Antibody Fv design against a type III secretion system chaperone from Hydrogenophaga

The target is a type III secretion system chaperone from Hydrogenophaga; the chain shown may be one domain of it.

Target sequence: MFRFATHDPRRHLVDWLAAMRCAWYPVALDVALNPSQDPGSLLAAQCKVGTETVLLQHDLENRPDHARVVCVLGPLPGPDPLPMLLSLLQGNLLIALRGRGAVLGLEAGADAVCLTDELCLAEGAEAAFRVRLRHLASQAERWRRGLLFPEAWS

Starting binder, an antibody Fv with a heavy chain (HC) and a light chain (LC), each numbered sequentially as shown: VH: QVQLVQSGGEVKKPGASVKVSCKASGYNFKNSLLSWVRQAPGQGLEWMGWILFYDDETNYEQKFQGRVTMTTDTSTGTAYMELRSLTSDDTAVYYCARIRVRLRRYRLGFTFDVWGQGTTVTVSS VL: DIQLTQSPDSLAVSLGERATINCKSSQSLSYYSESYNSLAWYQQKPGQPPKLLIYWATTRESGVPDRFSGSGSGTDFTLTISSLQAEDVAVYYCQQYDEFPLTFGGGTKVDIK

In silico complex, binder last:
Amino acid sequence: MFRFATHDPRRHLVDWLAAMRCAWYPVALDVALNPSQDPGSLLAAQCKVGTETVLLQHDLENRPDHARVVCVLGPLPGPDPLPMLLSLLQGNLLIALRGRGAVLGLEAGADAVCLTDELCLAEGAEAAFRVRLRHLASQAERWRRGLLFPEAWS
Amino acid sequence: QVQLVQSGGEVKKPGASVKVSCKASGYNFKNSLLSWVRQAPGQGLEWMGWILFYDDETNYEQKFQGRVTMTTDTSTGTAYMELRSLTSDDTAVYYCARIRVRLRRYRLGFTFDVWGQGTTVTVSS
Amino acid sequence: DIQLTQSPDSLAVSLGERATINCKSSQSLSYYSESYNSLAWYQQKPGQPPKLLIYWATTRESGVPDRFSGSGSGTDFTLTISSLQAEDVAVYYCQQYDEFPLTFGGGTKVDIK
């Protein structure tokens, strides 16, 4: 008995983005920095999920089985960022204790707080993909409203 | 060598339609975003919309919504832009241009890095 | 829609002198950091299509001479040609890509004085 295994994660992602009515784009590579990487191997999509805008990225060549999702939450507060930095560390621990892969962090060289996750693109993973994406957007909304702990305990 | 080669200029009467072609070569056009931009005589540049070769997904500027149709033929690498119900205000040079989508620090950038030679469309009675 | 206003409409500059072109956006083009602004500059010589010069407000496209530089952030941007050459006679356009629709400035014509 033959079984067809679908291992086309780019096709999965594109199909799921289309079902969500989410625009996606092939992203230009800097040839000097990526001389051996195929043009068009990097995809980006900017999606509205609930009230949040998230950026998805897929590197078919180097990270084919997952899409990275990022939600930019906002700037660090002005003269005293320490309370927010402590809350970010506490939030990350609580997320990790729930077995979640999402991470709160700061982008190096930027003054913005981000929430990021990795989304599986395997055949049959669409439901999990949608659930994790909505969860990430919900966490971003709660943080934005001053709720520092993710809802991952539910 | 990346090239965009457009069809020749056309003269049209008011109320007619025009269809301009743009042949892409020298790159992987199947995963590219192609835009149409026009320039009336002595005027600036006006974005009309874009099309993705992969699945013919389009995004039209509101001004042209309902009058413009963008299509592709992926077997030949050719994009088409049809503008209907022409008026004298549609007299312009029509360019196709590749959008280079850039990503830096979670921001998308949309720049026009390769342009066709332009197609002059003249609408006169 | 984001409107871009360029000034001046035209300028004449002696060979080897500095040319300065301004572009003002109706809303901020920055993203949390003033380092990255969604603005590009194009050069269009007579009878030719536009050519990309600058993106992210300050980054030169490959092959663009060092005399071209971009500066500014938020709503106010400047293209500077440090030492004008004869081949720099053109119309210059700014373009924003912070939101759709993509929009261009009205253009600035640069001539030799």

Every structure here is a computed model, and every effect on binding is a prediction drawn from such models, not a measurement.

Take HC p.Trp50Met, in CDR-H2, together with HC p.Arg102Thr, in CDR-H3. Does this pair show enhanced affinity over the parent sequence? Prediction: yes, enhanced, so both swaps are carried forward. HC Trp50 rests against the target's Tyr25, and HC Met50 does the same with a smaller side chain that is still nonpolar. HC Arg102 only grazes the target's Val27; HC Thr102 grazes Val27 and Ala28. Nearby, HC Leu103 gains a contact with the target's Leu55. These changes are modest, and they don't show which swap matters.

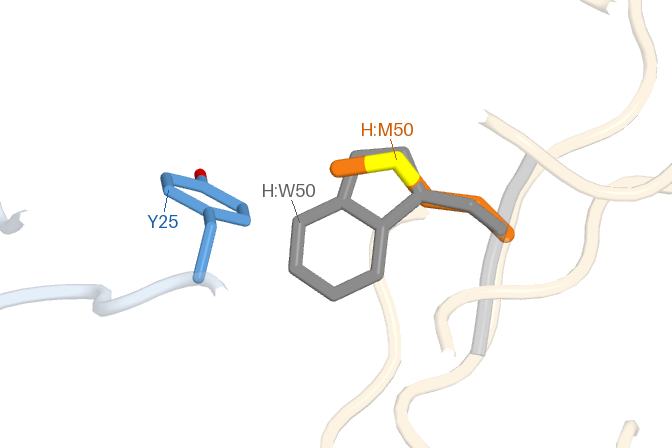
HC p.Trp50Met beside the target's Tyr25, with the old side chain in gray, the new one in orange and the target in blue. Each close-up shows one of several predicted models, with close polar atoms joined by dashes; the text counts only contacts that most of the models share.

Now try HC p.Met50Leu in CDR-H2 with HC p.Phe110Tyr in CDR-H3. What is your verdict: a help, a hindrance, or neither for binding the target? Prediction: a hindrance, and a large one; the parent sequence stays as it is. In the parent, HC Met50 and HC Phe110 both lie against the target's Tyr25. With the swaps, the model settles on no trustworthy placement, so there are no new contacts to read. One possible factor is the hydroxyl that Tyr brings to a spot where Phe is purely nonpolar, but the two swaps can't be separated.

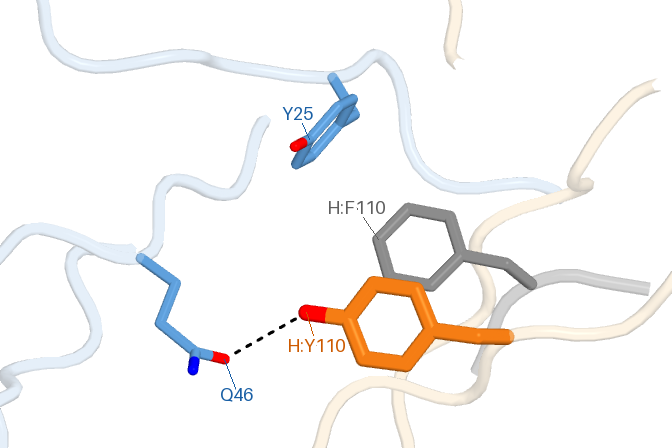
HC p.Phe110Tyr, drawn with the target's Tyr25 and Gln46.

Next come HC p.Ser32Arg in CDR-H1 and HC p.Tyr54Ile in CDR-H2. Does the pair weaken the interaction between binder and target? Prediction: yes, it weakens it severely, and neither swap is kept. HC Tyr54 touches the target's Arg11, Val14 and Trp24 and hydrogen-bonds to Arg11; HC Ile54 holds no lasting contact. Ile has no hydroxyl and no ring, which probably explains the lost contacts, though not necessarily the whole drop. HC Ser32 merely brushes the target's Pro26, and HC Arg32 finds no stable partner. HC Val101 also loses the target's Val27.

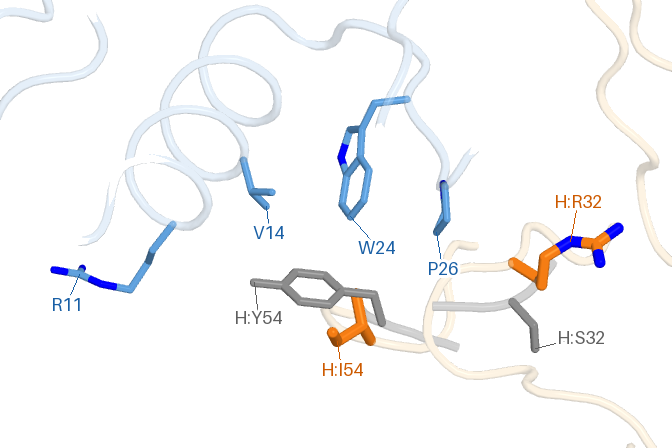
HC p.Tyr54Ile and HC p.Ser32Arg, with the target's Arg11, Val14, Trp24 and Pro26.

Keep position 54 in mind, and consider HC p.Tyr54Asn with HC p.Arg105Tyr, the latter in CDR-H3. Is affinity enhanced over the parent sequence? Prediction: no, it is comparable, and the parent sequence is unchanged. HC Asn54 loses everything HC Tyr54 had at Arg11, Val14 and Trp24. HC Tyr105, however, keeps the target's Glu107 and Ala110, and its side chain hydrogen-bonds to the backbone of Ala108. HC Tyr106 gains a hydrogen bond to Glu107, while HC Asn31, HC Leu52 and HC Val101 each lose a contact. Perhaps the gains at one end offset the losses at the other.

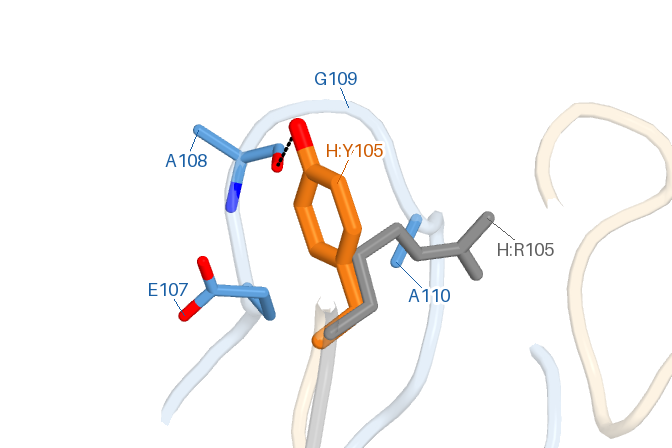
HC p.Arg105Tyr near the target's Glu107, Ala108, Gly109 and Ala110.

What about HC p.Asn28His in CDR-H1 with HC p.Leu52Arg in CDR-H2: a help, a hindrance, or neither? Prediction: a help, and both swaps join the parent sequence. HC Leu52 lies against the target's Trp24. HC Arg52 keeps that contact, and its side chain adds a hydrogen bond to the Trp24 backbone, something Leu can't do. That bond is a likely contributor to the gain. HC residue 28 has no lasting contact before or after, so any part played by His is unexplained. HC Leu33 also picks up the target's Pro26.

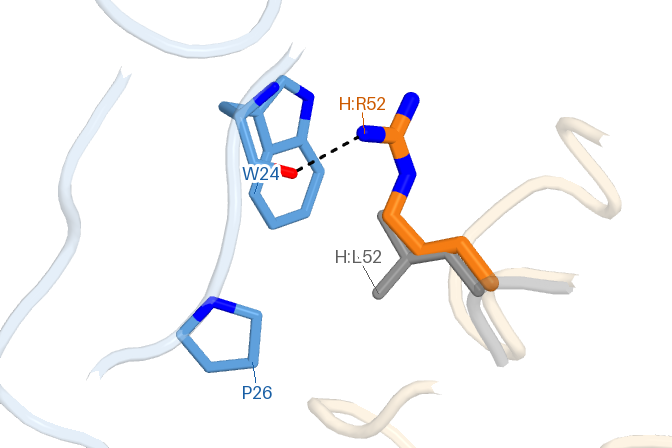
HC p.Leu52Arg, with the target's Trp24 and Pro26.

Suppose position 50 goes back, with HC p.Met50Trp, while HC p.Arg105Gly strips a side chain from CDR-H3. Does that weaken the interaction? Prediction: no, it is essentially unaffected, and the parent sequence stands. HC Trp50 sits more fully on the target's Tyr25 than HC Met50 does. HC Arg105 has a salt bridge with the target's Glu107 and a side-chain hydrogen bond to the Ala108 backbone; HC Gly105, with no side chain, just grazes Glu107. HC Leu108 gains Gln46. The bulkier Trp may make up for what Gly gives away.

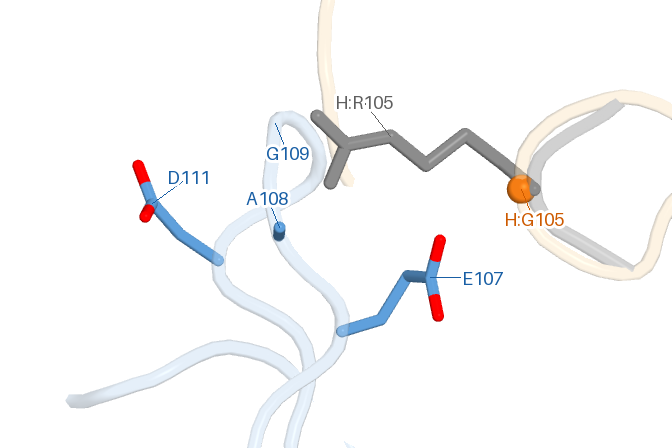
HC p.Arg105Gly, with the target's Glu107, Ala108, Gly109 and Asp111.

Is HC Arg52 replaceable by another polar residue? The step pairs HC p.Arg52Asn, in CDR-H2, with LC p.Leu102Ser, in CDR-L3. Does it show enhanced affinity? Prediction: no, diminished, and the parent sequence is retained. HC Arg52 contacts the target's Trp24 and hydrogen-bonds to its backbone; HC Asn52 barely reaches Trp24 and makes no such bond. Asn is shorter and uncharged, which plausibly accounts for the loss. LC residue 102 has no steady target contact with either side chain, so its share is unclear.

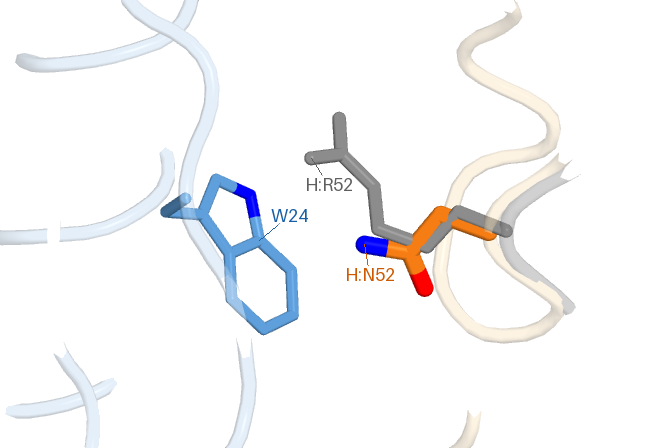
HC p.Arg52Asn beside the target's Trp24.

Here a larger ring meets a lost one: HC p.Tyr54Trp in CDR-H2 and HC p.Phe110Leu in CDR-H3. Help, hindrance, or neither? Prediction: a hindrance, again a large one, and nothing is carried forward. HC Tyr54 touches the target's Val14 and Trp24; HC Trp54 keeps Trp24 and trades Val14 for Pro26. HC Phe110 lies on the target's Tyr25, while HC Leu110 has no lasting contact. HC Leu33 loses Pro26 as well. Leu is nonpolar but lacks an aromatic ring, which may matter beside Tyr25.

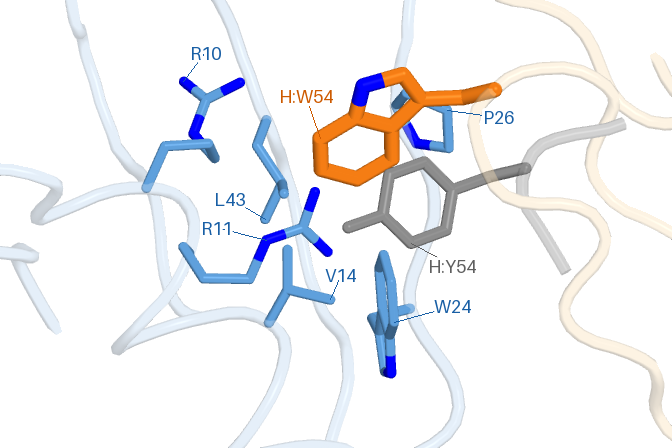
HC p.Tyr54Trp among the target's Arg10, Arg11, Val14, Trp24, Pro26 and Leu43.

Two conservative swaps sit side by side in CDR-H3: HC p.Arg105Lys and HC p.Tyr106Phe. Do they weaken the interaction? Prediction: no, the interaction is essentially unaffected, and the parent sequence remains. HC Lys105 keeps its contact with the target's Glu107 and the side-chain hydrogen bond to the Ala108 backbone, but its salt bridge is now with Asp111 instead of Glu107. HC Phe106 touches the same residues as HC Tyr106: Leu55, Val70, Val72, Glu107 and Cys114. Positive charge and aromatic ring are both preserved, which fits the flat result.

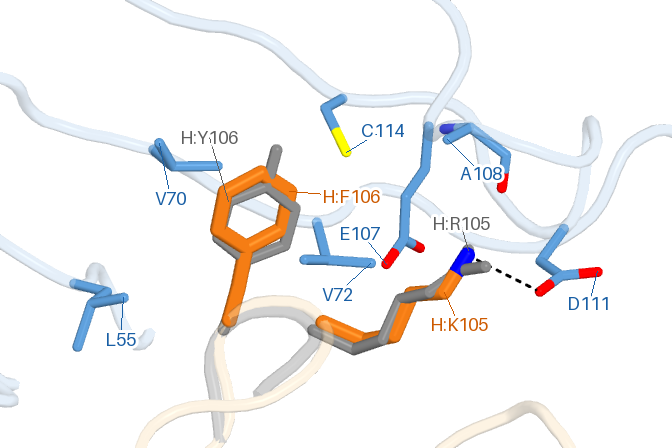
HC p.Tyr106Phe and HC p.Arg105Lys, with the target's Leu55, Val70, Val72, Glu107, Ala108, Asp111 and Cys114.

Can a charge work where a ring has been? The swaps are HC p.Phe110Arg in CDR-H3 and LC p.Tyr31Arg in CDR-L1. Is affinity enhanced? Prediction: no, strongly diminished, and the parent sequence is kept. HC Arg110 gains hydrogen bonds to the target's Tyr25 and Gln46 but gives up the nonpolar contact HC Phe110 has with Tyr25. LC Tyr31 lies on the target's Val72; LC Arg31 has no lasting contact. A charged side chain is probably a poor match for these largely nonpolar surroundings, even with new hydrogen bonds.

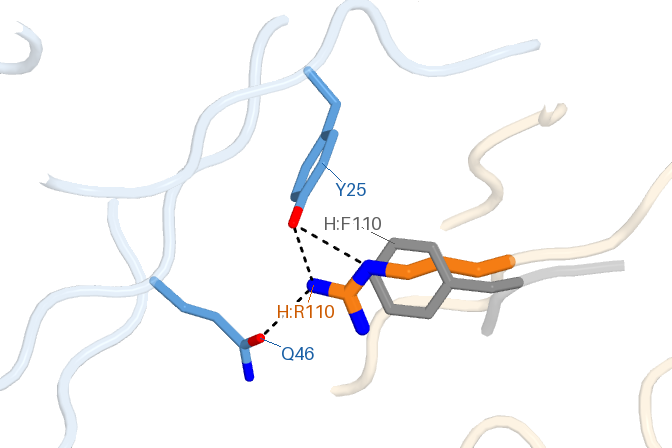
HC p.Phe110Arg, with the target's Tyr25 and Gln46.

Now undo an earlier change with HC p.Arg52Leu in CDR-H2, alongside HC p.Arg105Gly in CDR-H3. Your verdict? Prediction: a hindrance, so neither swap is adopted. HC Leu52 still rests on the target's Trp24, but the hydrogen bond to its backbone is gone. HC Gly105 loses the salt bridge with Glu107 and the bond to the Ala108 backbone. LC Tyr36 gains Ala110, while HC Leu33 loses Pro26. Leu can't supply Arg's hydrogen bond, a likely part of the cost, though Gly105 may contribute too.

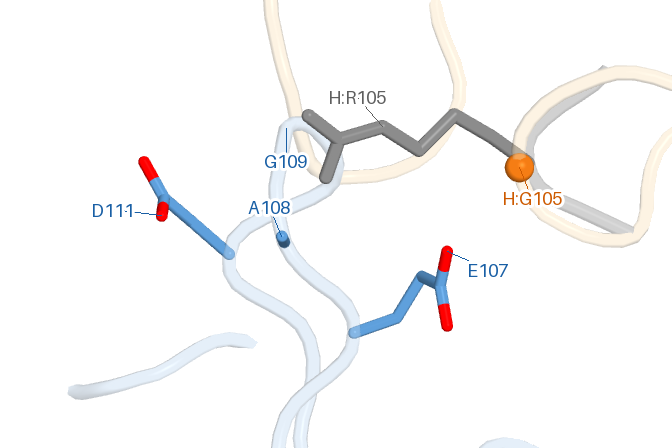
HC p.Arg105Gly, with the target's Glu107, Ala108, Gly109 and Asp111.

HC p.Tyr54Trp returns in CDR-H2, this time with HC p.Leu103Tyr in CDR-H3. Does this weaken the interaction? Prediction: yes, severely, and the parent sequence is untouched. As before, HC Trp54 exchanges the target's Val14 for Pro26 and holds on to Trp24. HC Leu103 sits firmly on Leu55 and Gln57; HC Tyr103 only skims Val27, Ala44, Leu55 and Gln57. HC Leu33 and HC Leu108 lose contacts too. Tyr is bulkier and more polar than Leu, which may explain the looser fit at 103.

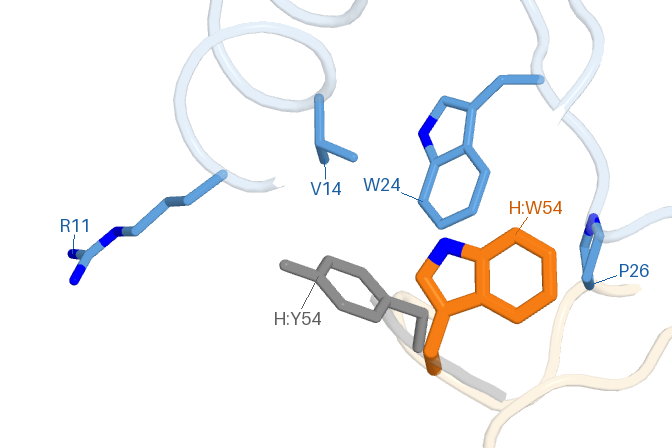
HC p.Tyr54Trp, with the target's Arg11, Val14, Trp24 and Pro26.

What if side chains shrink instead? HC p.Leu103Ala trims CDR-H3, and LC p.Tyr32Leu removes a ring from CDR-L1. Is affinity enhanced? Prediction: no, diminished, and neither swap is kept. HC Ala103 merely grazes the target's Val27 and Gln57. LC Tyr32 covers Val72, Gly74, Pro75 and Ala112, while LC Leu32 retains only Val72. HC Leu108 picks up Ala44 and Gln46, evidently not enough to compensate. Both new side chains are smaller, which suits the thinner contacts.

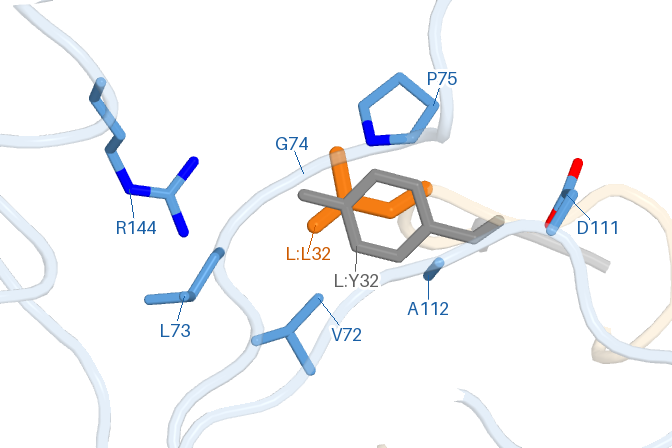
LC p.Tyr32Leu, with the target's Val72, Leu73, Gly74, Pro75, Asp111, Ala112 and Arg144.

Consider HC p.Ser32Ile in CDR-H1 with HC p.Val101Tyr in CDR-H3: a help, a hindrance, or neither? Prediction: a hindrance, a large one, and the parent sequence holds. HC Val101 touches the target's Tyr25 and Val27 and shares a backbone-to-backbone hydrogen bond with Ala28. HC Ser32 scarcely meets Pro26. The swapped model offers no reliable placement, so the new contacts are unknown. Tyr is much larger than Val and may not fit, but Ile32 could also be involved.

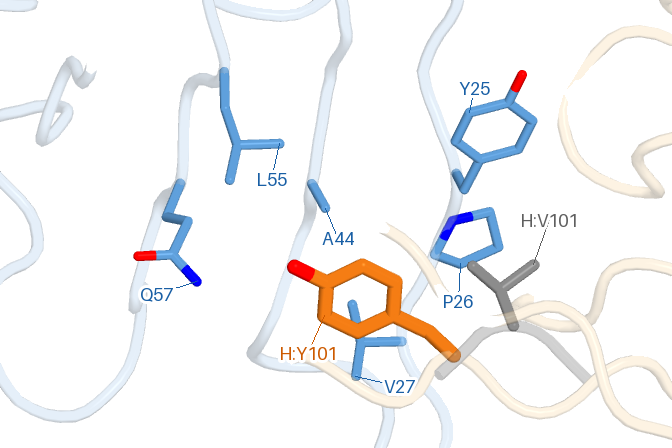
HC p.Val101Tyr, with the target's Tyr25, Pro26, Val27, Ala44, Leu55 and Gln57.

Does HC p.Leu108Phe in CDR-H3, with LC p.Ser33Glu in CDR-L1, weaken the interaction? Prediction: yes, it does, and neither swap advances. HC Leu108 contacts the target's Tyr25 and Leu55; HC Phe108 keeps Tyr25, loses Leu55, and reaches Val27, Ala44 and Ala45. HC Arg104 gains a salt bridge with Asp30. On the light chain, LC Tyr31 and LC Tyr32 both lose Val72, and LC Tyr32 also loses Gly74. LC residue 33 has no steady contact either way. The larger Phe ring may disturb the fit.

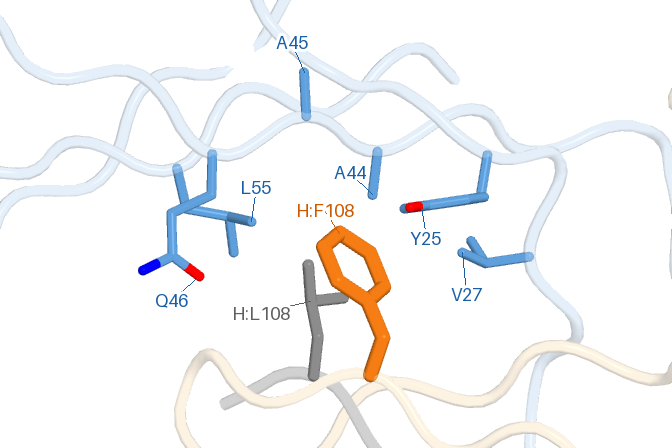
HC p.Leu108Phe, with the target's Tyr25, Val27, Ala44, Ala45, Gln46 and Leu55.

Can HC p.Asn31Tyr in CDR-H1, with HC p.Arg105Asn in CDR-H3, enhance affinity? Prediction: no, it is comparable, and the parent sequence stays. HC Asn31 hardly meets the target's Pro26, whereas HC Tyr31 spreads over Trp24, Pro26 and Gly40. HC Asn105, being uncharged, has no salt bridge with Glu107; it also lacks the hydrogen bond to the Ala108 backbone and just brushes Glu107 and Ala110. The new aromatic contacts may balance that loss.

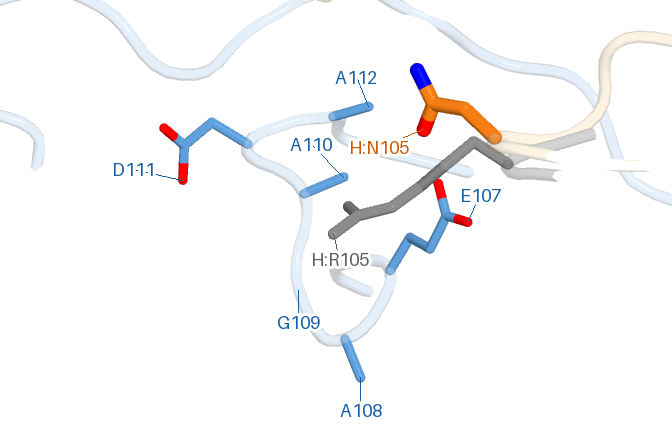
HC p.Arg105Asn, with the target's Glu107, Ala108, Gly109, Ala110, Asp111 and Ala112.

And HC p.Asn31Gln in CDR-H1 with LC p.Tyr31Met in CDR-L1: help, hindrance, or neither? Prediction: neither, really, and the parent sequence is unchanged. HC Gln31, a little longer than Asn, makes a firmer contact with the target's Pro26. LC Met31 loses the contact LC Tyr31 has with Val72, and HC Leu108 gains Gln46. Small gains may cancel a small loss.

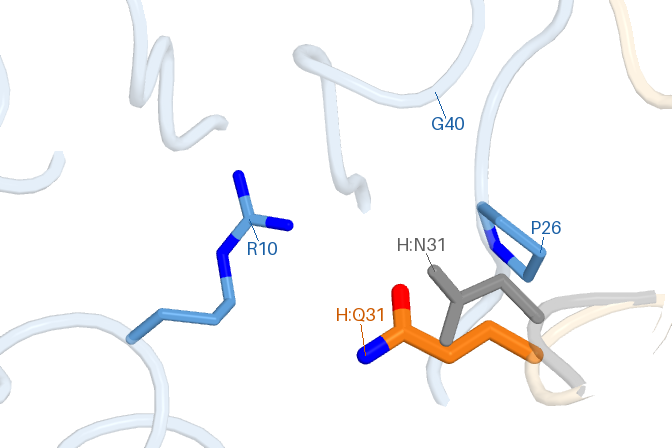
HC p.Asn31Gln, with the target's Arg10, Pro26 and Gly40.

The best design overall is therefore the parent sequence as it now stands, with HC p.Trp50Met, p.Arg102Thr, p.Asn28His and p.Leu52Arg. It is predicted to bind far better than the starting binder, though confidence in its modelled interface is only moderate: VH: QVQLVQSGGEVKKPGASVKVSCKASGYHFKNSLLSWVRQAPGQGLEWMGMIRFYDDETNYEQKFQGRVTMTTDTSTGTAYMELRSLTSDDTAVYYCARIRVTLRRYRLGFTFDVWGQGTTVTVSS VL: DIQLTQSPDSLAVSLGERATINCKSSQSLSYYSESYNSLAWYQQKPGQPPKLLIYWATTRESGVPDRFSGSGSGTDFTLTISSLQAEDVAVYYCQQYDEFPLTFGGGTKVDIK

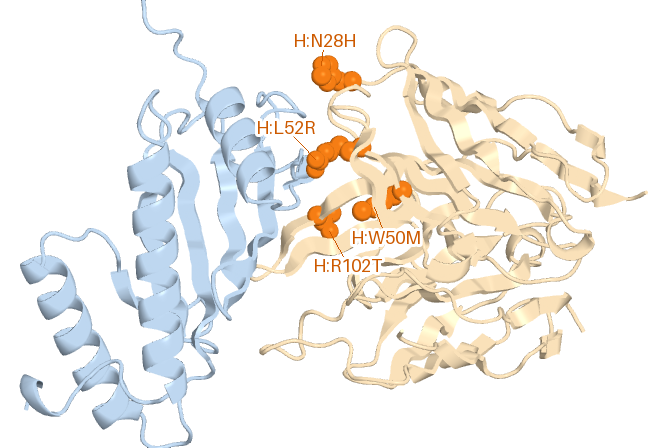
The whole final complex, target in pale blue and binder in pale orange, with the side chains that differ from the start as orange spheres.

So what does this target want from a binder? The predictions favor a mostly nonpolar CDR-H3 set against its Tyr25, Val27, Leu55, Val70 and Val72. Keep Phe at HC 110: Tyr, Leu and Arg each come with a large predicted loss, though always beside another swap. Leu at HC 103 and 108 and Val at HC 101 also look worth keeping, on thinner evidence. HC 106 needs an aromatic ring, and Phe appears to serve as well as Tyr.

At HC 52, favor Arg, which can both touch Trp24 and hydrogen-bond to its backbone; Asn and Leu each accompany a loss. HC 54 is less settled: Ile and Trp appear in steps with large losses, yet Asn appears in one with no clear change, so Tyr is the cautious choice. Leave HC Ser32 alone, since Arg and Ile both coincide with large losses.

HC 105 is forgiving. Arg can pair with the acidic Glu107, but Lys, Tyr, Asn and Gly all appear in steps with little change, although Gly also appears in one that is worse. HC 31 tolerates Tyr or Gln, and HC 50 accepts Met or Trp. On the light chain, Tyr32 offers broad contact and is best kept, while Tyr31 can perhaps become Met; Arg there is a riskier choice. Above all, avoid putting charge or extra polarity where HC Phe110 meets Tyr25, and avoid trimming the side chains that cover the nonpolar surface.